Side-chain changes in a minibinder against a Mg chelatase-related protein

The binder covered an exposed strand and the neighbouring helical face of the target, a Mg chelatase-related protein C-terminal domain-containing protein from Actinobacteria bacterium BACL15 MAG-120619-bin91. All structures and shifts in binding described here were computed predictions, not experimental observations.

Target sequence: MDRIDLRVQVEPVGRVDMARNELGESSQVIRERVIAARQVAEKRFAGMGWSLNSQIPARALRSTFQPERGAMNFLHDELDREHITARGLHKIIRTSWSFADLHGHSVPTMQDVQDAHAMRGKVEA

Starting binder, 81 residues: SSYLRIRVIFSPSDANAEAAGYIMDTAPELLDDDDDDDDDDAVFTVNYNDDGSTTLEIIAPPARARAYLRLIRLVLGLKEN

A model of the two together, with the target as the first chain:
């Protein structure tokens, strides 16, 4: 069985806690997943002048490339509560598209958005 | 400390370079959009090592670190969250 050649280490800052090797899929399967996710995004953006989720312009985030409605309502509530800024909202949406592409979702779901929101910062788990 | 360090070390290969690249294109701290210069409590670092390996490192509060780890695990097909 082909295993990826990588190490993942998670430890508290200020002490060496543990290093663990995690077993993942083969390098070929990982590469195929990444290529598939990139191709979905490229096809979605064909003719628009950008090719990466990180490059979606703000106007498109407000129209064509919104996550599912419930997820957008959640983000608008977070903006209204000043937990995120408008720029943060855009970053969260862009990142949620990458979660969606990896999961095979046609639009970001609530879970895709919540995962992206947690990466942005300051969110209680 | 209230921070976690996640370090992912990719051995040199085309497949590992693709995976690392996707994570780097996705991580919000590496987007060209600057937030309003607020102090950020997460650090994302990339090192291209002399042996051809690539190290991605995230230092962040536990909830943010776990969120980055979810992305990493999803890309790499790791079974544990």

The binder's first strand and its flanking residues paired with the target backbone from D5 to V13. Its two helices lay across a nonpolar target patch including V34, F99, L102 and M119, with salt bridges to R38, D115 and E22 around it. Each round began from the incumbent, the best design so far.

Round 1 introduced A15D, I59K and Y68D, and predicted affinity was far lower. Binder D15 gained a salt bridge to target R31, but aspartate at 68 lost the tyrosine's packing on target M119. Position 59 had hardly been in contact. The binder also shifted and its strand pairing changed, so no single cause could be assigned.

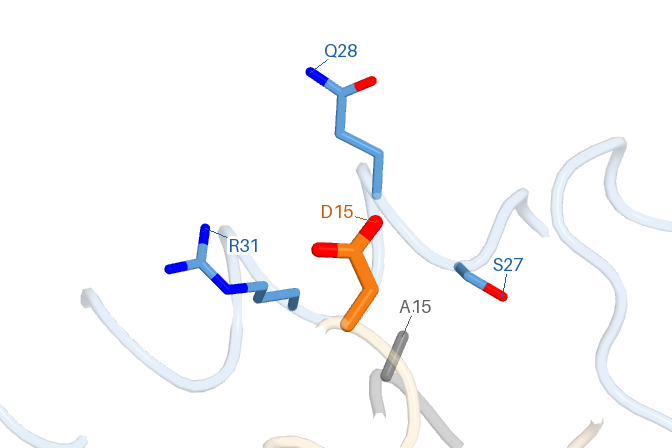
A15D beside target S27 and R31, with the old side chain gray, the new one orange and target residues blue. In every panel, a dashed line is a polar contact in that particular model; the text counts only contacts that most of the models share.

Round 2 combined L4F, Y22W, D25P and L31M, which sharply reduced predicted binding. The variant could not be placed reliably, leaving its contacts unknown. Binder D25 had formed a salt bridge with target R38; proline cannot supply that charge and may also have distorted the first helix.

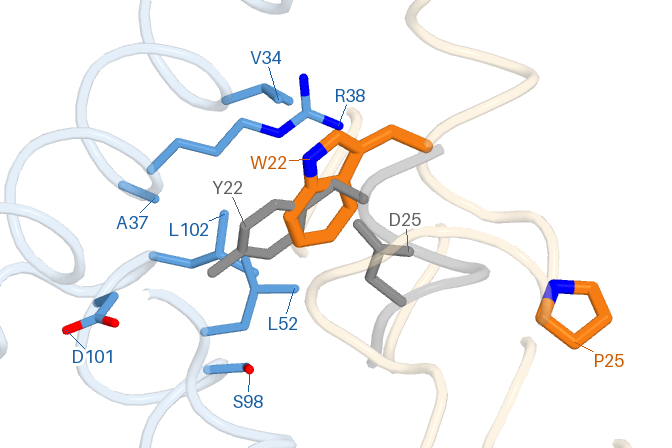
Y22W and D25P with target V34, R38 and L102.

With S11W, R64Y and A67G in round 3, predicted affinity was lower. Binder R64 had hydrogen-bonded to the backbone of target M119 and R120, and A67 had rested on target A118 and M119. Their replacements only grazed the surface. Binder W11 paired with target R3 instead of D5 as the strand slipped.

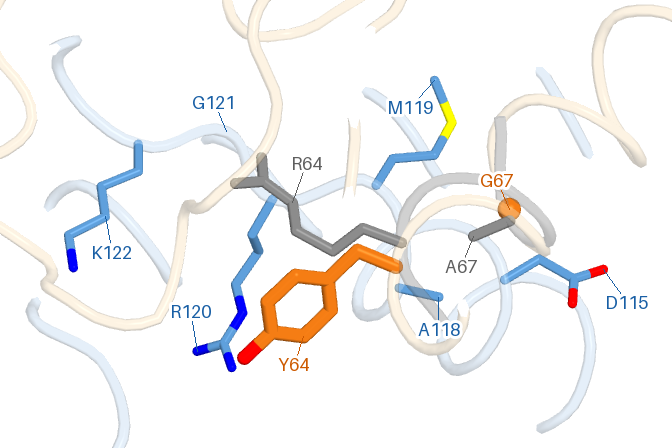
R64Y and A67G near target A118, M119 and R120.

Round 4 tried Y3F, V8L and D41E; predicted binding was reduced. Binder F3 still met target V13, L8 still met target V8, and position 41 stayed off the interface. Binder R64 lost its bond to target R120, but contacts at the changed positions offered no explanation.

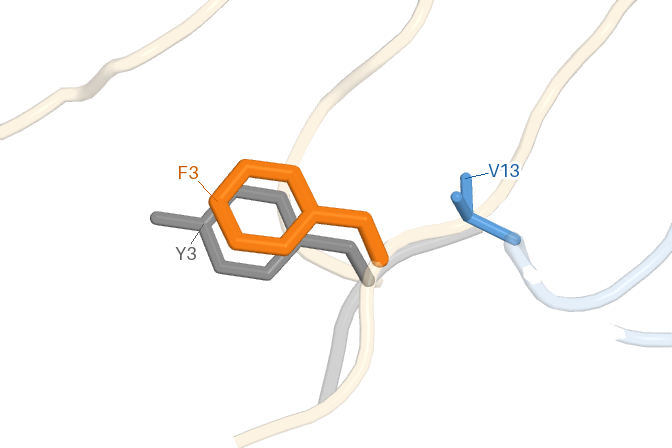
Y3F beside target V13.

V8L, Y22W and L78M, in round 5, gave much lower predicted affinity. Tryptophan kept most of the tyrosine's partners but lost target A37. Binder L8 moved to target L6, M78 loosened from the target loop around L23, and binder R64 lost its hydrogen bonds to the target backbone.

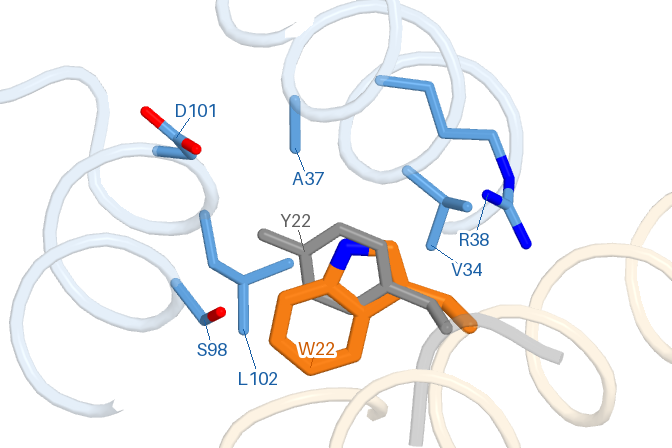
Y22W among target V34, A37, R38 and L102.

Round 6 joined Y22W with D36E and I59W, and predicted binding was again greatly reduced. Binder E36 reached target K122, while W59 made no lasting contact. Once more W22 missed target A37 and binder T26 left target S98. The larger ring may have displaced the first helix, although Y22W was never tested alone.

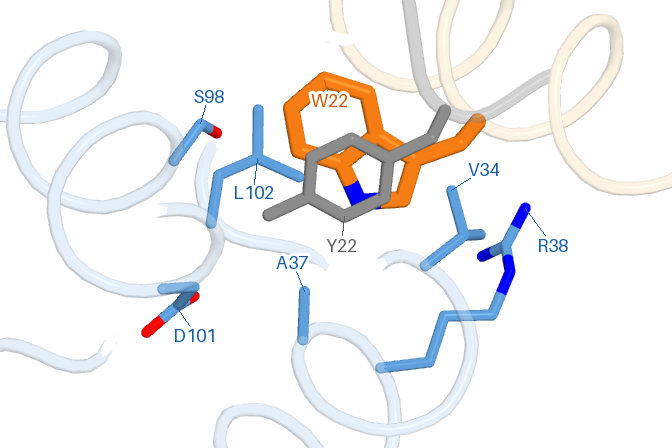
Y22W with target A37, S98 and L102.

Round 7 made L71E, L76Y and L78F. Predicted affinity was far lower, and no dependable placement emerged. Binder L71 had lain against target F99 and M119, and L76 against target L6 and I30. Burying a charge at 71 was a plausible cost, as was crowding by the new rings.

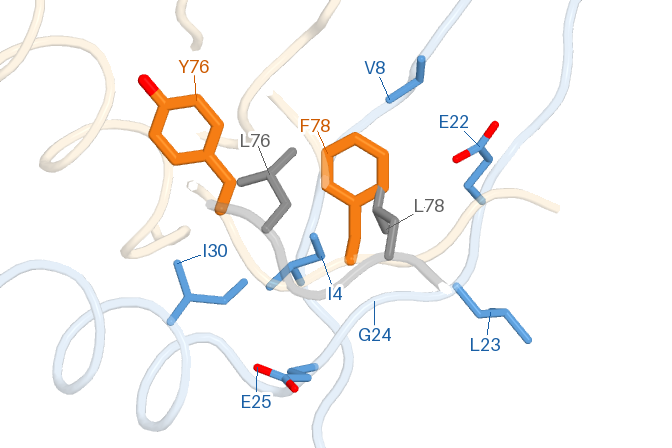
L78F and L76Y laid onto the earlier design's pose, near target E22, L23 and I30.

In round 8, L4H, I6K, R7I and L76F strongly reduced predicted binding. Binder H4 and K6 gave up packing on target P12 and V10, I7 lost the arginine's side-chain hydrogen bond to target Q9, and F76 retained only target I30. Polar replacements probably suited the strand's nonpolar face poorly.

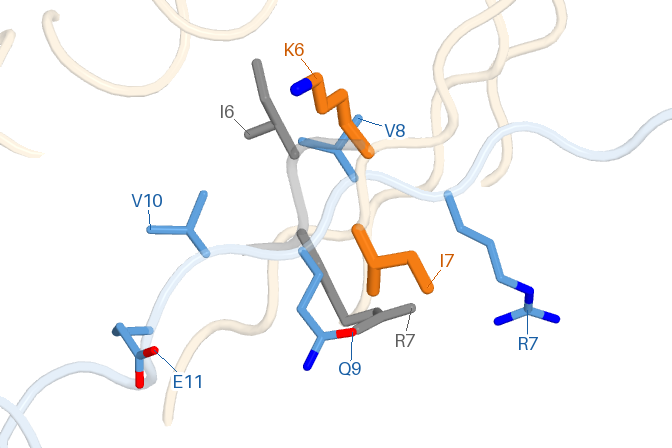
R7I and I6K along the target strand from R7 to E11.

Round 9 brought P28Y, T54V and L71F, and predicted affinity was higher. Binder F71 kept target F99 and M119 and added S98 and L102, suggesting that the ring filled this patch better than leucine. Neither Y28 nor V54 held a steady contact, though removing proline may have helped the first helix. The pose shifted, pairing binder Y3 with target E11. Credit could not be divided, and all three changes entered the new incumbent.

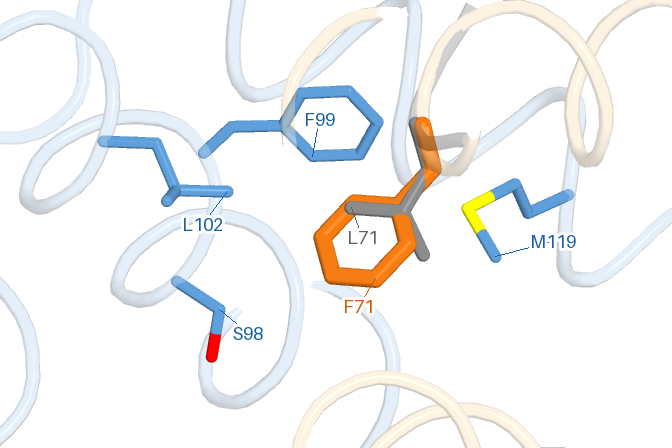
L71F among target S98, F99, L102 and M119.

Round 10 applied R7G, V8E, A15G and L78I to that incumbent; predicted binding was reduced. Binder G7 lost the backbone pairing with target R7, G15 traded packing on target S27 and R31 for a backbone bond to S27, and E8 and I78 made little or no contact. The flexible glycines may have loosened both strand and helix.

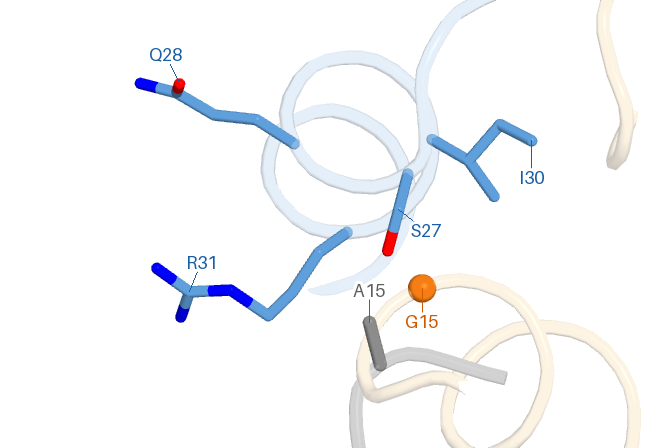
A15G near target S27 and R31.

After L30I, L69K, L76F and L78A in round 11, predicted affinity was lower. Binder I30 exchanged target T95 for I92, and K69 left target L6 and V8 for V10 and a salt bridge with E22. F76 spread onto the vacated residues, while A78 lost touch. Backbone pairs lost at binder Y3 and S11 may have outweighed the gains.

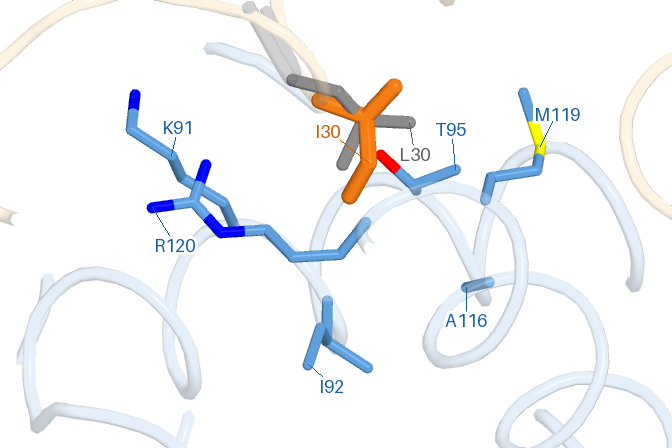
L30I among target K91, I92, T95 and M119.

Round 12 tested V8K, A15E, L30M and A67R, which left predicted binding greatly reduced. Binder E15 and M30 kept their predecessors' partners, K8 held none, and R67 lost target M119 as the pose moved. Arginine may have been too bulky for the space alanine had occupied.

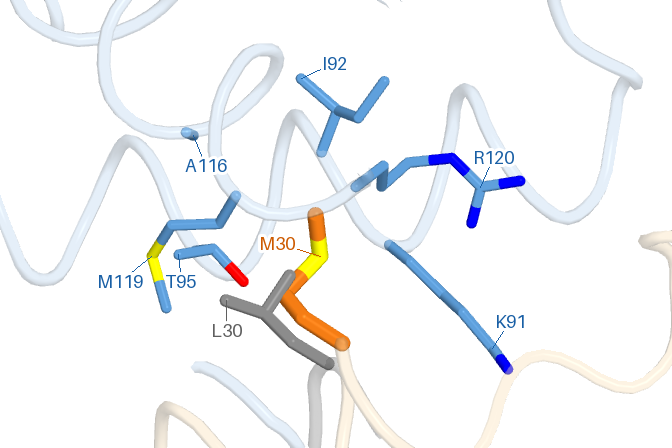
L30M with target K91, T95, M119 and R120.

R7K, V75L and K79E followed in round 13, with lower predicted affinity. Binder K7 paired with target Q9, and L75 added packing on target V34 and L102. However, reversing the charge at 79 removed a salt bridge to target E25, and binder L74 came off target F99. Those losses possibly dominated.

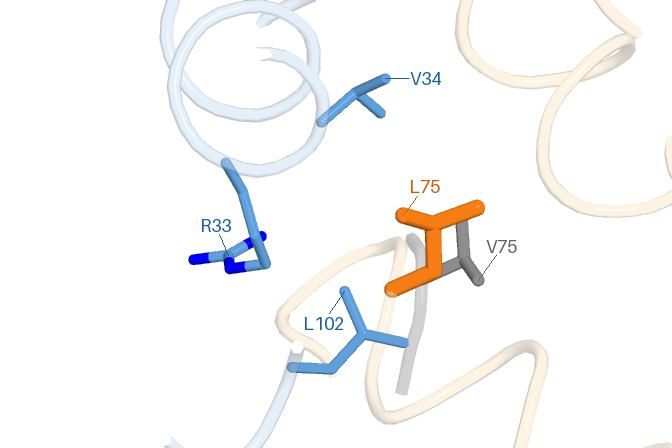
V75L beside target R33, V34 and L102.

Round 14 made Y3K, E18V and T26L, and predicted binding was essentially unchanged, so the incumbent stayed. Binder K3 preserved the backbone bond to target E11. V18 gave up a salt bridge to target R38, while L26 settled against target T95 and M119, perhaps offsetting that loss.

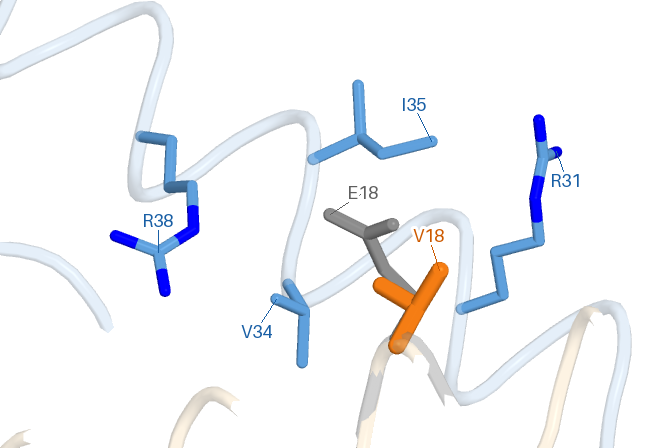
E18V near target R31, V34 and R38.

In round 15, E29D, L30M, R70K and L78I improved predicted binding. Binder D29 and K70 preserved salt bridges to target R94 and D115, and the lysine also packed against D115. M30 added a backbone hydrogen bond to target R120, and I78 reached target E22. L30M and L78I had each appeared in a rejected variant, so neither guaranteed a gain. All four changes were carried forward.

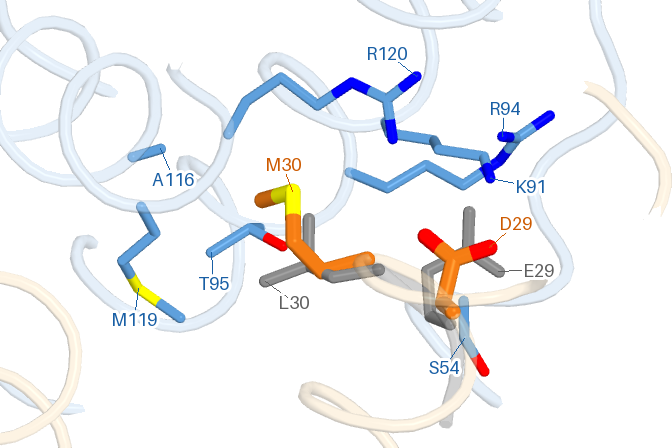
L30M and E29D with target K91, R94, T95 and R120.

Round 16 tried Y3F, M30Y and K70H, and predicted affinity was lower. Binder F3 kept target V13, but Y30 left the site formed by target K91, T95, M119 and R120, perhaps because its rigid ring did not fit. Neighbouring D29 lost its salt bridge to target R94. H70 touched target F99 but replaced the salt bridge to D115 with a hydrogen bond.

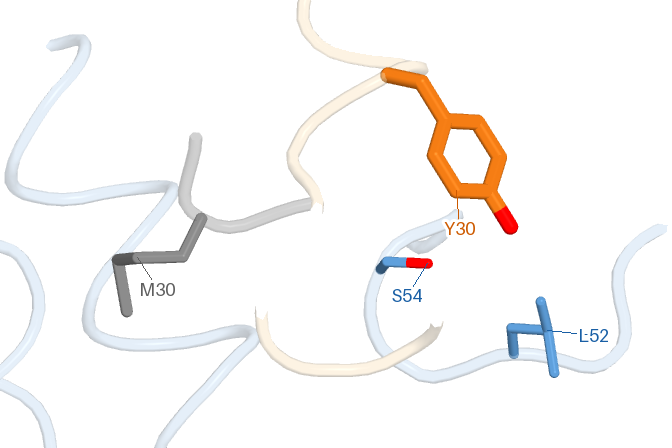
M30Y near target L52 and S54, with the old binder laid onto the new pose.

The best design came from round 15 and carried P28Y, E29D, L30M, T54V, R70K, L71F and L78I. Its predicted affinity was higher than the starting binder's, and its interface was modelled with confidence.

Final sequence: SSYLRIRVIFSPSDANAEAAGYIMDTAYDMLDDDDDDDDDDAVFTVNYNDDGSVTLEIIAPPARARAYLKFIRLVLGIKEN

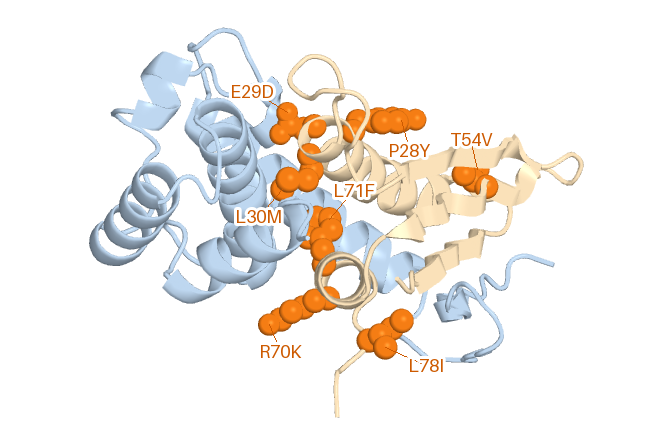
The whole final complex, with the target pale blue, the binder pale orange and side chains that differ from the start as orange spheres.

The predictions favored nonpolar cover of target F99, L102 and M119, supplied by binder F71, L74 and Y68 with a small alanine at 67. They also favored binder Y22 against target V34 and A37, a flexible nonpolar chain at 30 between target T95 and M119, and backbone pairing with the target's exposed strand. Around this core, the preferred design set acidic binder residues 18, 25 and 29 against target R38 and R94, K70 against target D115, and R64 against the backbone of target M119 and R120.

Because changes always came in groups, the cautions remained inferences. The predictions disfavored binders with charges at 6, 67, 68 or 71, tryptophan at 22, aromatic rings at 30 or 76, proline at 25, or new glycines in the contacting strand and helices.